User: The target is the cytosolic fatty-acid binding proteins domain-containing protein from Hermetia illucens.

Target sequence: MAAWEGKKYKFEKSENFDEYLKALGISTENRQSGTDGNAPASLVKNGDEYEYISTTGSVMKFKPGVEFDIDIYGGQKIRTVVNFETPNKLVMEQKGDKPGKVIREFTNTEMVSTYTFNGVTGVRYYKAI

Starting minibinder: MKKLDKKATISEVIEDILRRAENGEDSESELEQELIDLLIDNGAGDYIPEFIELARRVRRARQ

Modelled complex:
């Protein structure tokens, strides 16, 4: 049974996020905290399909190793693939001309999300609740 | 009312954020932070600058 099964994770804190946002071309004046009242994040298995439910309330459905398109807005699509490196380590990669990467590691007590762009890494920590 | 209570697609969450910007609900900084969190969590971080600019334009167009 993977550590994330049956658990929800609440945002706690960020690390190096100013530098990560600067790499994306975003002004970094005090943009480190999540918003109050965001839902906990979770990962749910349903048969051979998985759902990642984010703190912003969005749901991403995927099958490990199967490329799919995420519709974001105005007809824009992002080709994505999500895989487990271990049963408790999820790796999400964008395909195309602006590849982003998100790694999520789960334990019984926390989820750690690592975001990498152009060699710069930001980290967010979430506590199991 | 400040966030969706149910599961939503990424586009539905973005539409909600833009609607709140247009209606003057929540502050500019709160909505921009929600966009950042959403896009990063979904691997779309490189889209953040254009959606922040869109939200700012939508809010300014209220006048």
């Amino acid at each position: 049974m993977a550590a994330w099964e049956g658990k929800k994770y609440k945002f706690e804190k960020s690390e190096n996020f100013d530098e990560y946002l600067k790499a994306l071309g975003i002004s970094t004046e005090n943009r480190q905290s999540g918003t109050d009242g965001n839902a906990p994040a979770s990962l749910v298995k349903n048969g051979d399909e998985y759902e990642y439910i984010s703190t912003t309330g969005s749901v991403m459905k995927f099958k490990p190793g199967v490329e799919f398109d995420i519709d974001i807005y105005g007809g824009q699509k992002i080709r994505t693939v999500v895989n487990f490196e271990t049963p408790n380590k999820l790796v999400m990669e964008q395909k195309g001309d602006k590849p982003g990467k998100v790694i999520r590691e789960f334990t019984n007590t926390e989820m750690v999300s690592t975001y990498t762009f152009n060699g710069v890494t930001g980290v967010r920590y979430y506590k199991a609740i | 009312m400040k966030k969706l209570d149910k599961k939503a697609t990424i586009s539905e969450v973005i539409e909600d954020i833009l609607r709140r910007a247009e209606n003057g609900e929540d502050s500019e900084s709160e909505l921009e932070q929600e966009l950042i969190d959403l896009l990063i969590d979904n691997g779309a971080g490189d889209y953040i600058p254009e959606f922040i600019e869109l939200a700012r334009r939508v809010r300014r167009a209220r006048q």

Reply: All structures and binding outcomes here are computer predictions, not measurements.

User: What is the expected binding outcome of I40S?

Reply: Probably improved binding. In the binder's second helix, Ile40 lies against target Phe17, Tyr20 and Tyr115. Serine keeps only Tyr115, while binder Ile36 and Asp37 gain target Leu21 and Thr35, respectively. A smaller side chain may let the helix settle better. This becomes the current lead.

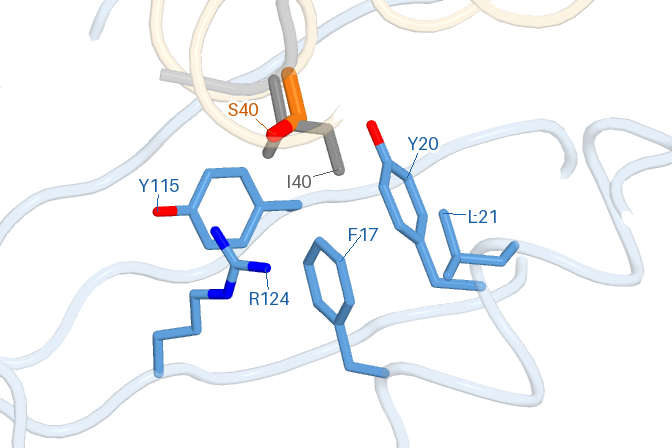
I40S, with the old side chain gray, the new one orange, and target residues including Phe17, Tyr20 and Tyr115 blue. Here and below, any dashes link polar atoms that lie close in one sampled model; the text goes by what most predictions agree on, which may be fewer bonds.

User: Is K2E with S40I and F51T expected to enhance or reduce affinity?

Reply: It is expected to reduce it, so the lead stays. Restoring Ile40 recovers its aromatic contacts, but binder Ile36 loses target Leu21. Thr51 gives up the phenylalanine's packing against target Ile72 and Tyr73, and binder position 2 has no lasting contact either way.

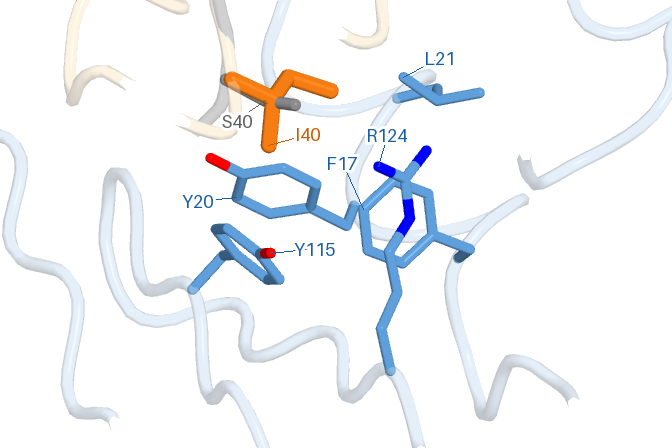
S40I beside target Phe17, Tyr20 and Tyr115.

User: Is binding worse or better with A8Y, S11L and D37N?

Reply: Better, by prediction, and all three carry forward. Leu11 exchanges serine's hydrogen bonds to the target backbone for packing against target Asp71, Ile72 and Tyr73. Asn37 replaces a salt bridge to target Arg124 with a hydrogen bond and also bonds to the backbone of target Thr35. Tyr8 keeps the backbone pairing with target Val59. No single mutation can take the credit.

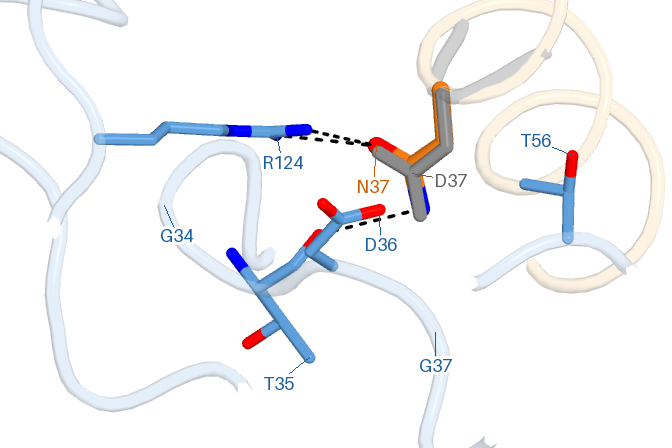
D37N beside target Thr35, Asp36 and Arg124.

User: What do E34D, I36M and Y47E do to affinity?

Reply: They sharply reduce predicted affinity, leaving no reliable pose. In the current lead, Glu34 only grazes the target, Ile36 meets target Leu21 and Arg31, and Tyr47 rests on target Ile72, Gln76 and Ile78. Putting a charge beside those isoleucines is a plausible cost.

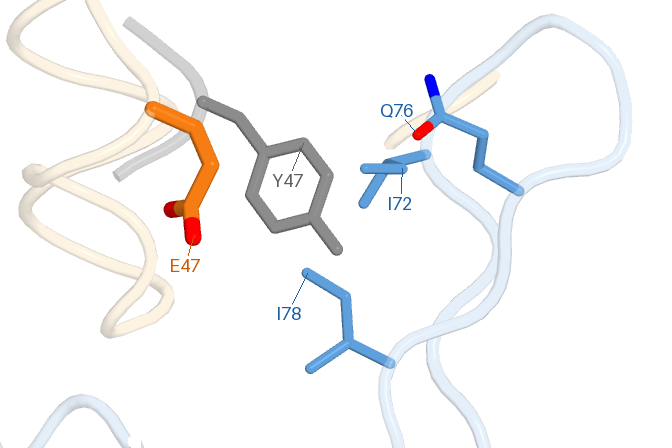
Y47E overlaid on the lead's pose, with target Ile72, Gln76 and Ile78.

User: Could I36M, G43Y and D46L give the binder a tighter hold?

Reply: No, a far looser hold is predicted. Tyr43 reaches target strand residues, including Met92 and Val102, that glycine only brushes, and Leu46 adds target Leu24. However, Met36 loses target Arg31, and the hydrogen bonds to target Thr35 disappear. The added bulk may displace the second helix.

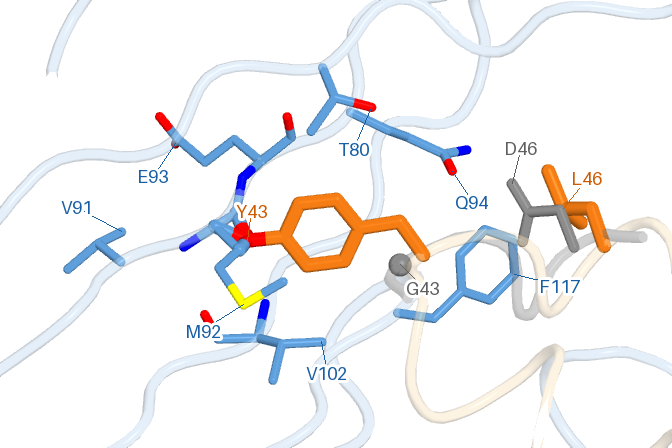
G43Y and D46L with target Met92, Gln94, Val102 and Phe117.

User: What outcome is expected from Y8M, N37D and S40V?

Reply: Probably diminished binding. Met8 keeps the backbone pairing, while Asp37 regains the salt bridge to target Arg124 but loses target Thr35. Val40 touches the same aromatic rings as isoleucine, and binder Ile36 again loses target Leu21, which suggests crowding.

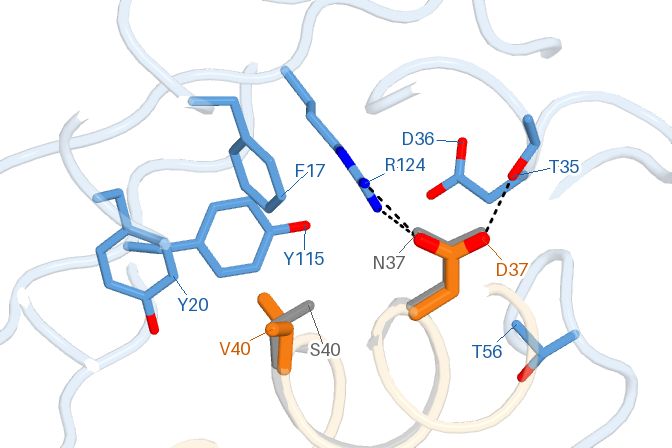
N37D and S40V with target Phe17, Tyr20, Thr35 and Arg124.

User: Should S40W, Y47W and P49Y enhance or reduce affinity?

Reply: They are expected to reduce it. Trp40 spreads across the target's aromatic cluster, Trp47 adds target Lys98, and Tyr49 stays on target Ile26. Yet binder Gln33 and Asn37 lose their hydrogen bonds to target Thr35, a loss the extra packing may not repay.

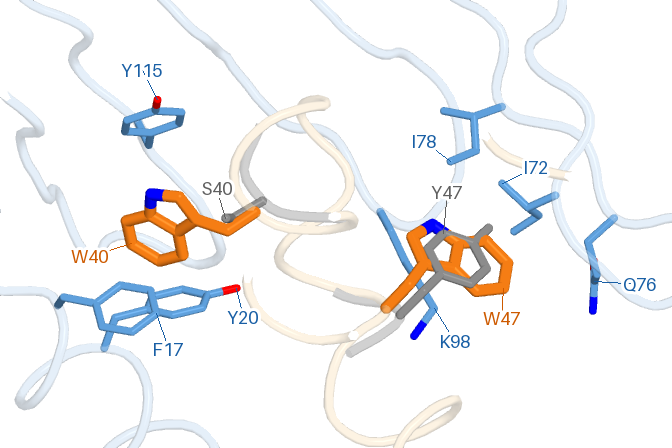
S40W and Y47W with target Phe17, Tyr20, Ile72 and Lys98.

User: Is binding worse or better with I10A, E50H and L54Y?

Reply: Neither; predicted binding is about the same, so the lead stands. Ala10 retains little of isoleucine's contact with target Ile70, His50 drops the hydrogen bond to target Gln76, and Tyr54 stays against target Tyr73. The lost contacts seem dispensable here.

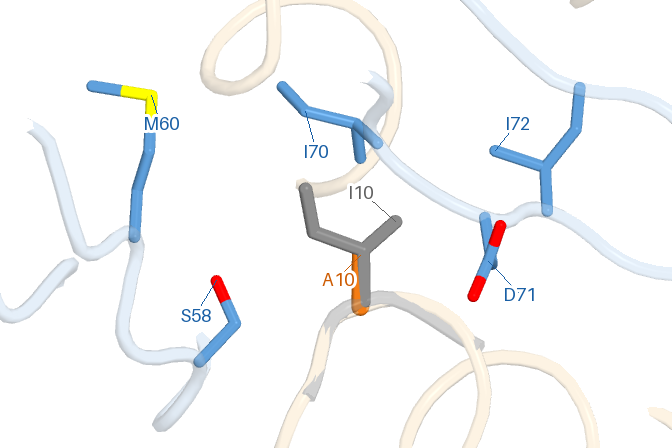
I10A beside target Ser58, Ile70 and Asp71.

User: What happens to affinity with L11I, I14R and I48A?

Reply: It is predicted to fall steeply, and the binder cannot be placed with confidence. In the lead, Leu11 and Ile14 cover target Ile72 and Tyr73, while Ile48 meets target Ile26. Arginine may suit the former, largely nonpolar patch poorly, though its effect is not isolated.

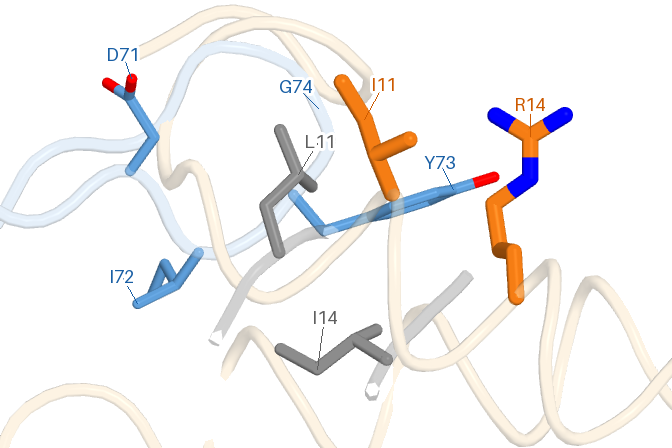
L11I and I14R overlaid on the lead's pose, with target Ile72 and Tyr73.

User: Could I10Y, V13E and E50L tighten the hold?

Reply: No, the modelled hold is much looser. Tyr10 pairs with the backbone of target Asp71, while Glu13 and Leu50 lose target Ser58 and Gln76, respectively. Binder Tyr8 switches its backbone pairing from target Val59 to Asp71, and binder Lys7 loses its salt bridge to target Glu51. The binder's opening loop appears to slip into a poorer position.

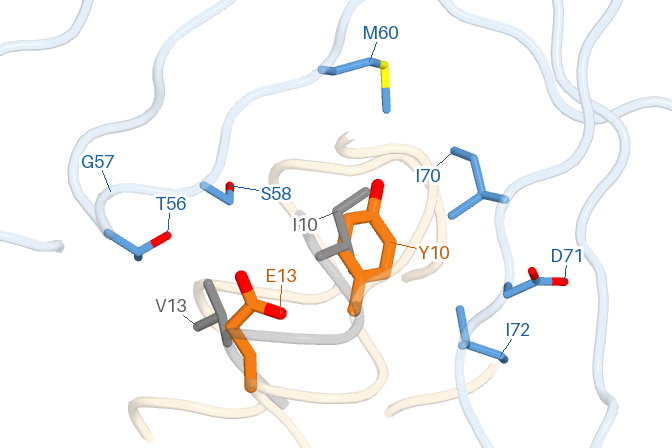
I10Y and V13E with target Ser58, Ile70 and Asp71.

User: What is the expected outcome of I10V, V13I and Q33E?

Reply: Probably unchanged binding, so none is kept. The conservative swaps preserve packing on target Ile70 and Ser58. Glu33 trades a hydrogen bond to target Thr35 for a salt bridge with target Arg31, possibly an even exchange.

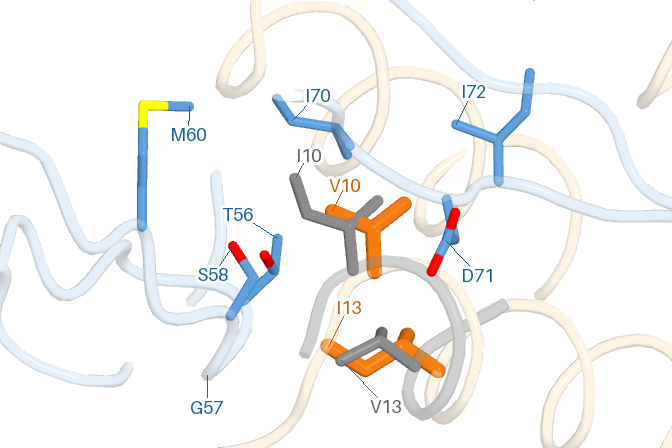
I10V and V13I with target Ser58, Ile70 and Ile72.

User: Is a variant with I10P, D46G and E50K affinity-enhancing or affinity-reducing?

Reply: It is expected to be neither, and the lead remains. Pro10 still touches target Ile70, Gly46 largely releases target Phe117, and Lys50 loses the bond to target Gln76. New hydrogen bonds elsewhere, including binder Ser40 to target Tyr20, may compensate.

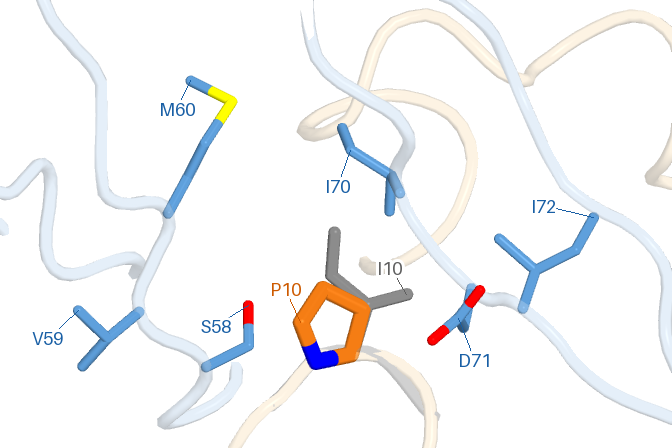
I10P beside target Ser58 and Ile70.

User: Is binding worse or better with E15D, L18A and L54P?

Reply: Far worse, in the prediction. All three original side chains lean on target Tyr73, and none of the replacements does. Binder Ile14 loses that ring too. Enclosing it seems important, although proline may also disrupt the third helix.

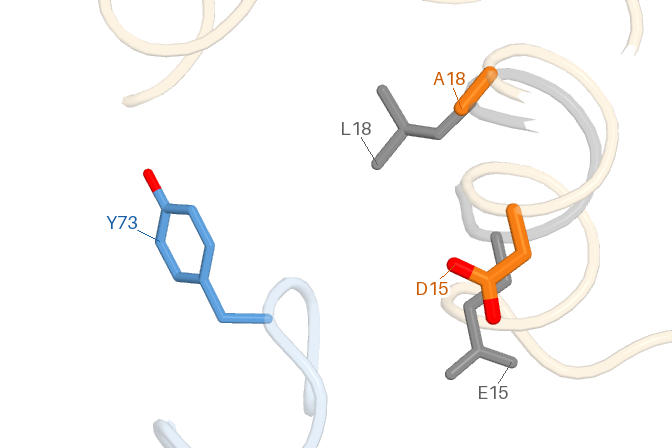
E15D and L18A with target Tyr73.

User: What do K7H, L11Y and I48M do to affinity?

Reply: They lower predicted affinity. His7 lacks lysine's salt bridge to target Glu51, and Tyr11 loses target Asp71. Met48 extends from target Ile26 to Leu21 and Leu24, but the hydrogen bonds to target Thr35 vanish. The polar losses may outweigh the added packing.

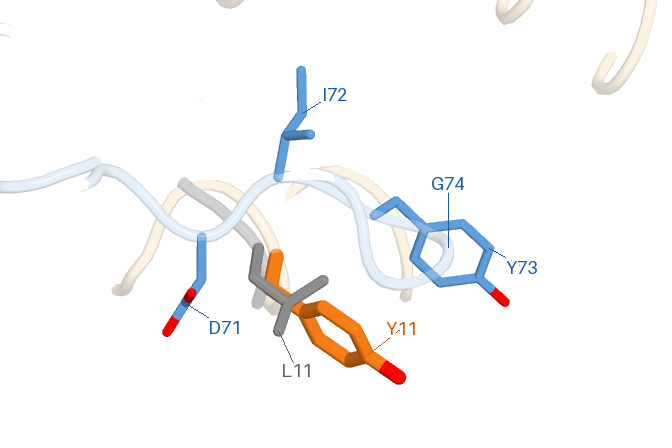
L11Y beside target Asp71, Ile72 and Tyr73.

User: Could L18F, N37D and S40V give a tighter hold?

Reply: No, a looser one is expected. Phe18 stays on target Tyr73, as leucine does. Asp37 forms the salt bridge to target Arg124 without the hydrogen bond to target Thr35, and Val40 again presses into target Phe17 and Tyr20, where bulk seems unwelcome.

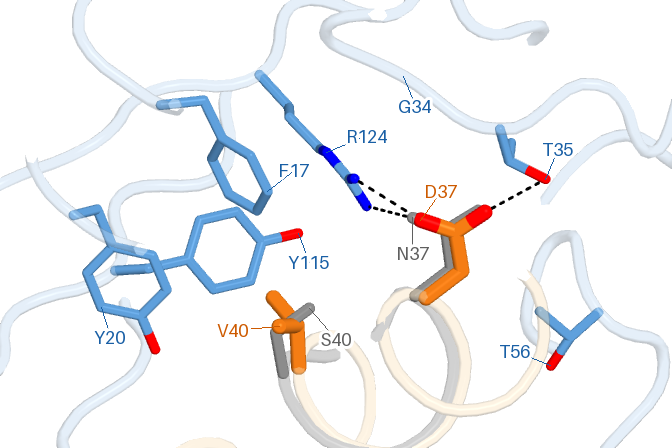
N37D and S40V with target Phe17, Tyr20, Thr35 and Arg124.

User: What binding outcome is expected from L4Y?

Reply: Probably little change, so Leu4 stays. Tyrosine gives this otherwise unengaged loop position contact with target Thr56 and Gly57, while binder Asp46 loses target Phe117. The new packing brings no evident net benefit.

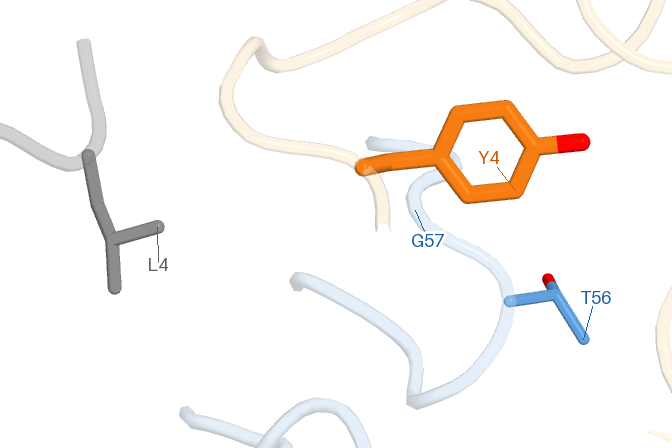
L4Y with target Thr56 and Gly57, the old binder overlaid on the new pose.

User: Are D41F, Y47W and P49W expected to enhance or reduce affinity?

Reply: A large reduction is expected, with no dependable pose. The lead's Asp41 forms a salt bridge with target Arg104 and a hydrogen bond with target Tyr115, and a phenylalanine side chain can make neither. That is a likely cost, but the tryptophans also add bulk near target Ile72 and Ile26.

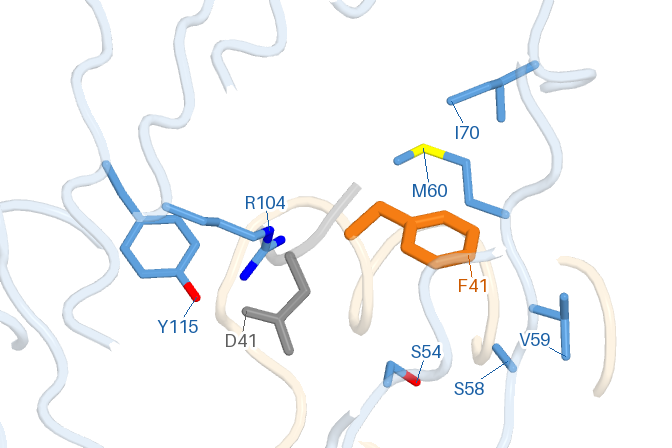
D41F beside target Ser54, Arg104 and Tyr115.

User: Is binding worse or better with N37D, D46G and P49A?

Reply: Neither, as modelled, so the lead is unchanged. Asp37 pairs with target Arg124 as the hydrogen bonds to target Thr35 go, and Gly46 and Ala49 only skim target Phe117 and Ile26. Those bonds therefore seem optional, making S40V the likelier problem in the variants that combine it with N37D.

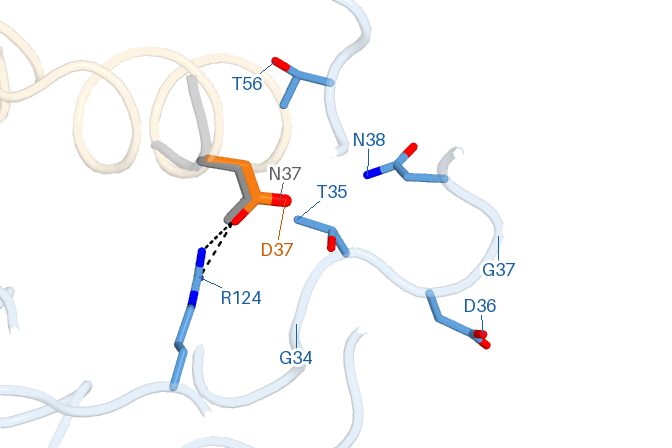
N37D beside target Thr35, Asp36 and Arg124.

User: What do A44L, G45Q and D46G do to affinity?

Reply: They raise predicted affinity, giving a new lead. Binder Ala44 and Gly45 scarcely reach the target, whereas Leu44 nestles against its Ile70, Ile72, Ile78 and Gln94. Gln45 lies along target Tyr20, Leu24 and Phe117 and hydrogen-bonds to the target backbone at Lys101 and Thr116. Gly46 makes little contact and also appears in neutral variants, so the gain plausibly comes from its neighbours, though neither is tested alone.

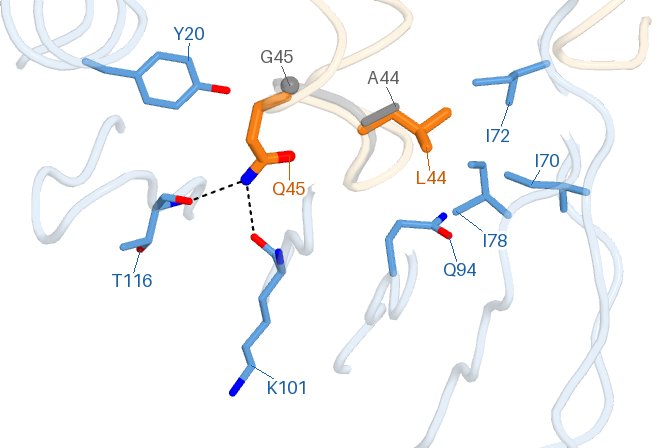
G45Q and A44L with target Tyr20, Ile70, Ile78, Lys101 and Thr116.

User: Which design is best overall?

Reply: The one carrying A8Y, S11L, D37N, I40S, A44L, G45Q and D46G. It has a confidently modelled interface and is predicted to bind far better than the start.

Final sequence: MKKLDKKYTILEVIEDILRRAENGEDSESELEQELINLLSDNGLQGYIPEFIELARRVRRARQ

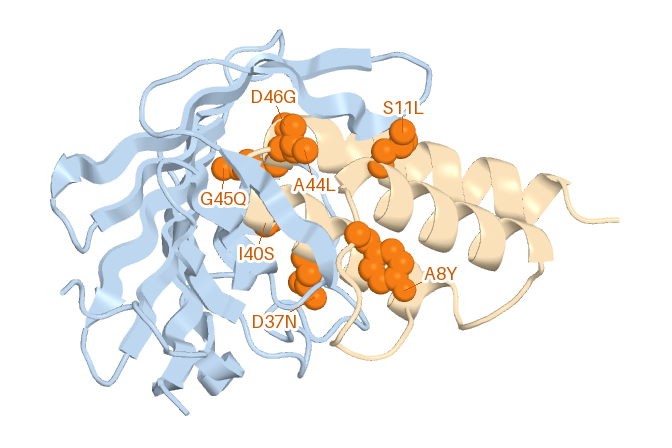
The final complex, with the target pale blue, the binder pale orange and the changed side chains as orange spheres.

User: What does this target want from a binder?

Reply: The predictions favor a small serine at binder position 40, beside target Tyr20 and Tyr115, and Asp41 facing target Arg104. They favor nonpolar side chains at binder positions 11, 14, 18, 51 and 54 around target Tyr73, with Leu44 and Tyr47 against the target's isoleucines and Gln45 reaching its backbone. The binder's opening loop does best keeping Lys7 paired with target Glu51 and position 8 with target Val59. Binder position 37 accepts asparagine or aspartate opposite target Arg124, and positions 46 and 50 seem tolerant.

Most of this is inferred from combined mutations. The predictions argue against bulk at binder positions 40, 41 and 43, new charges at 13, 14 and 47, and stripping the side chains that surround target Tyr73.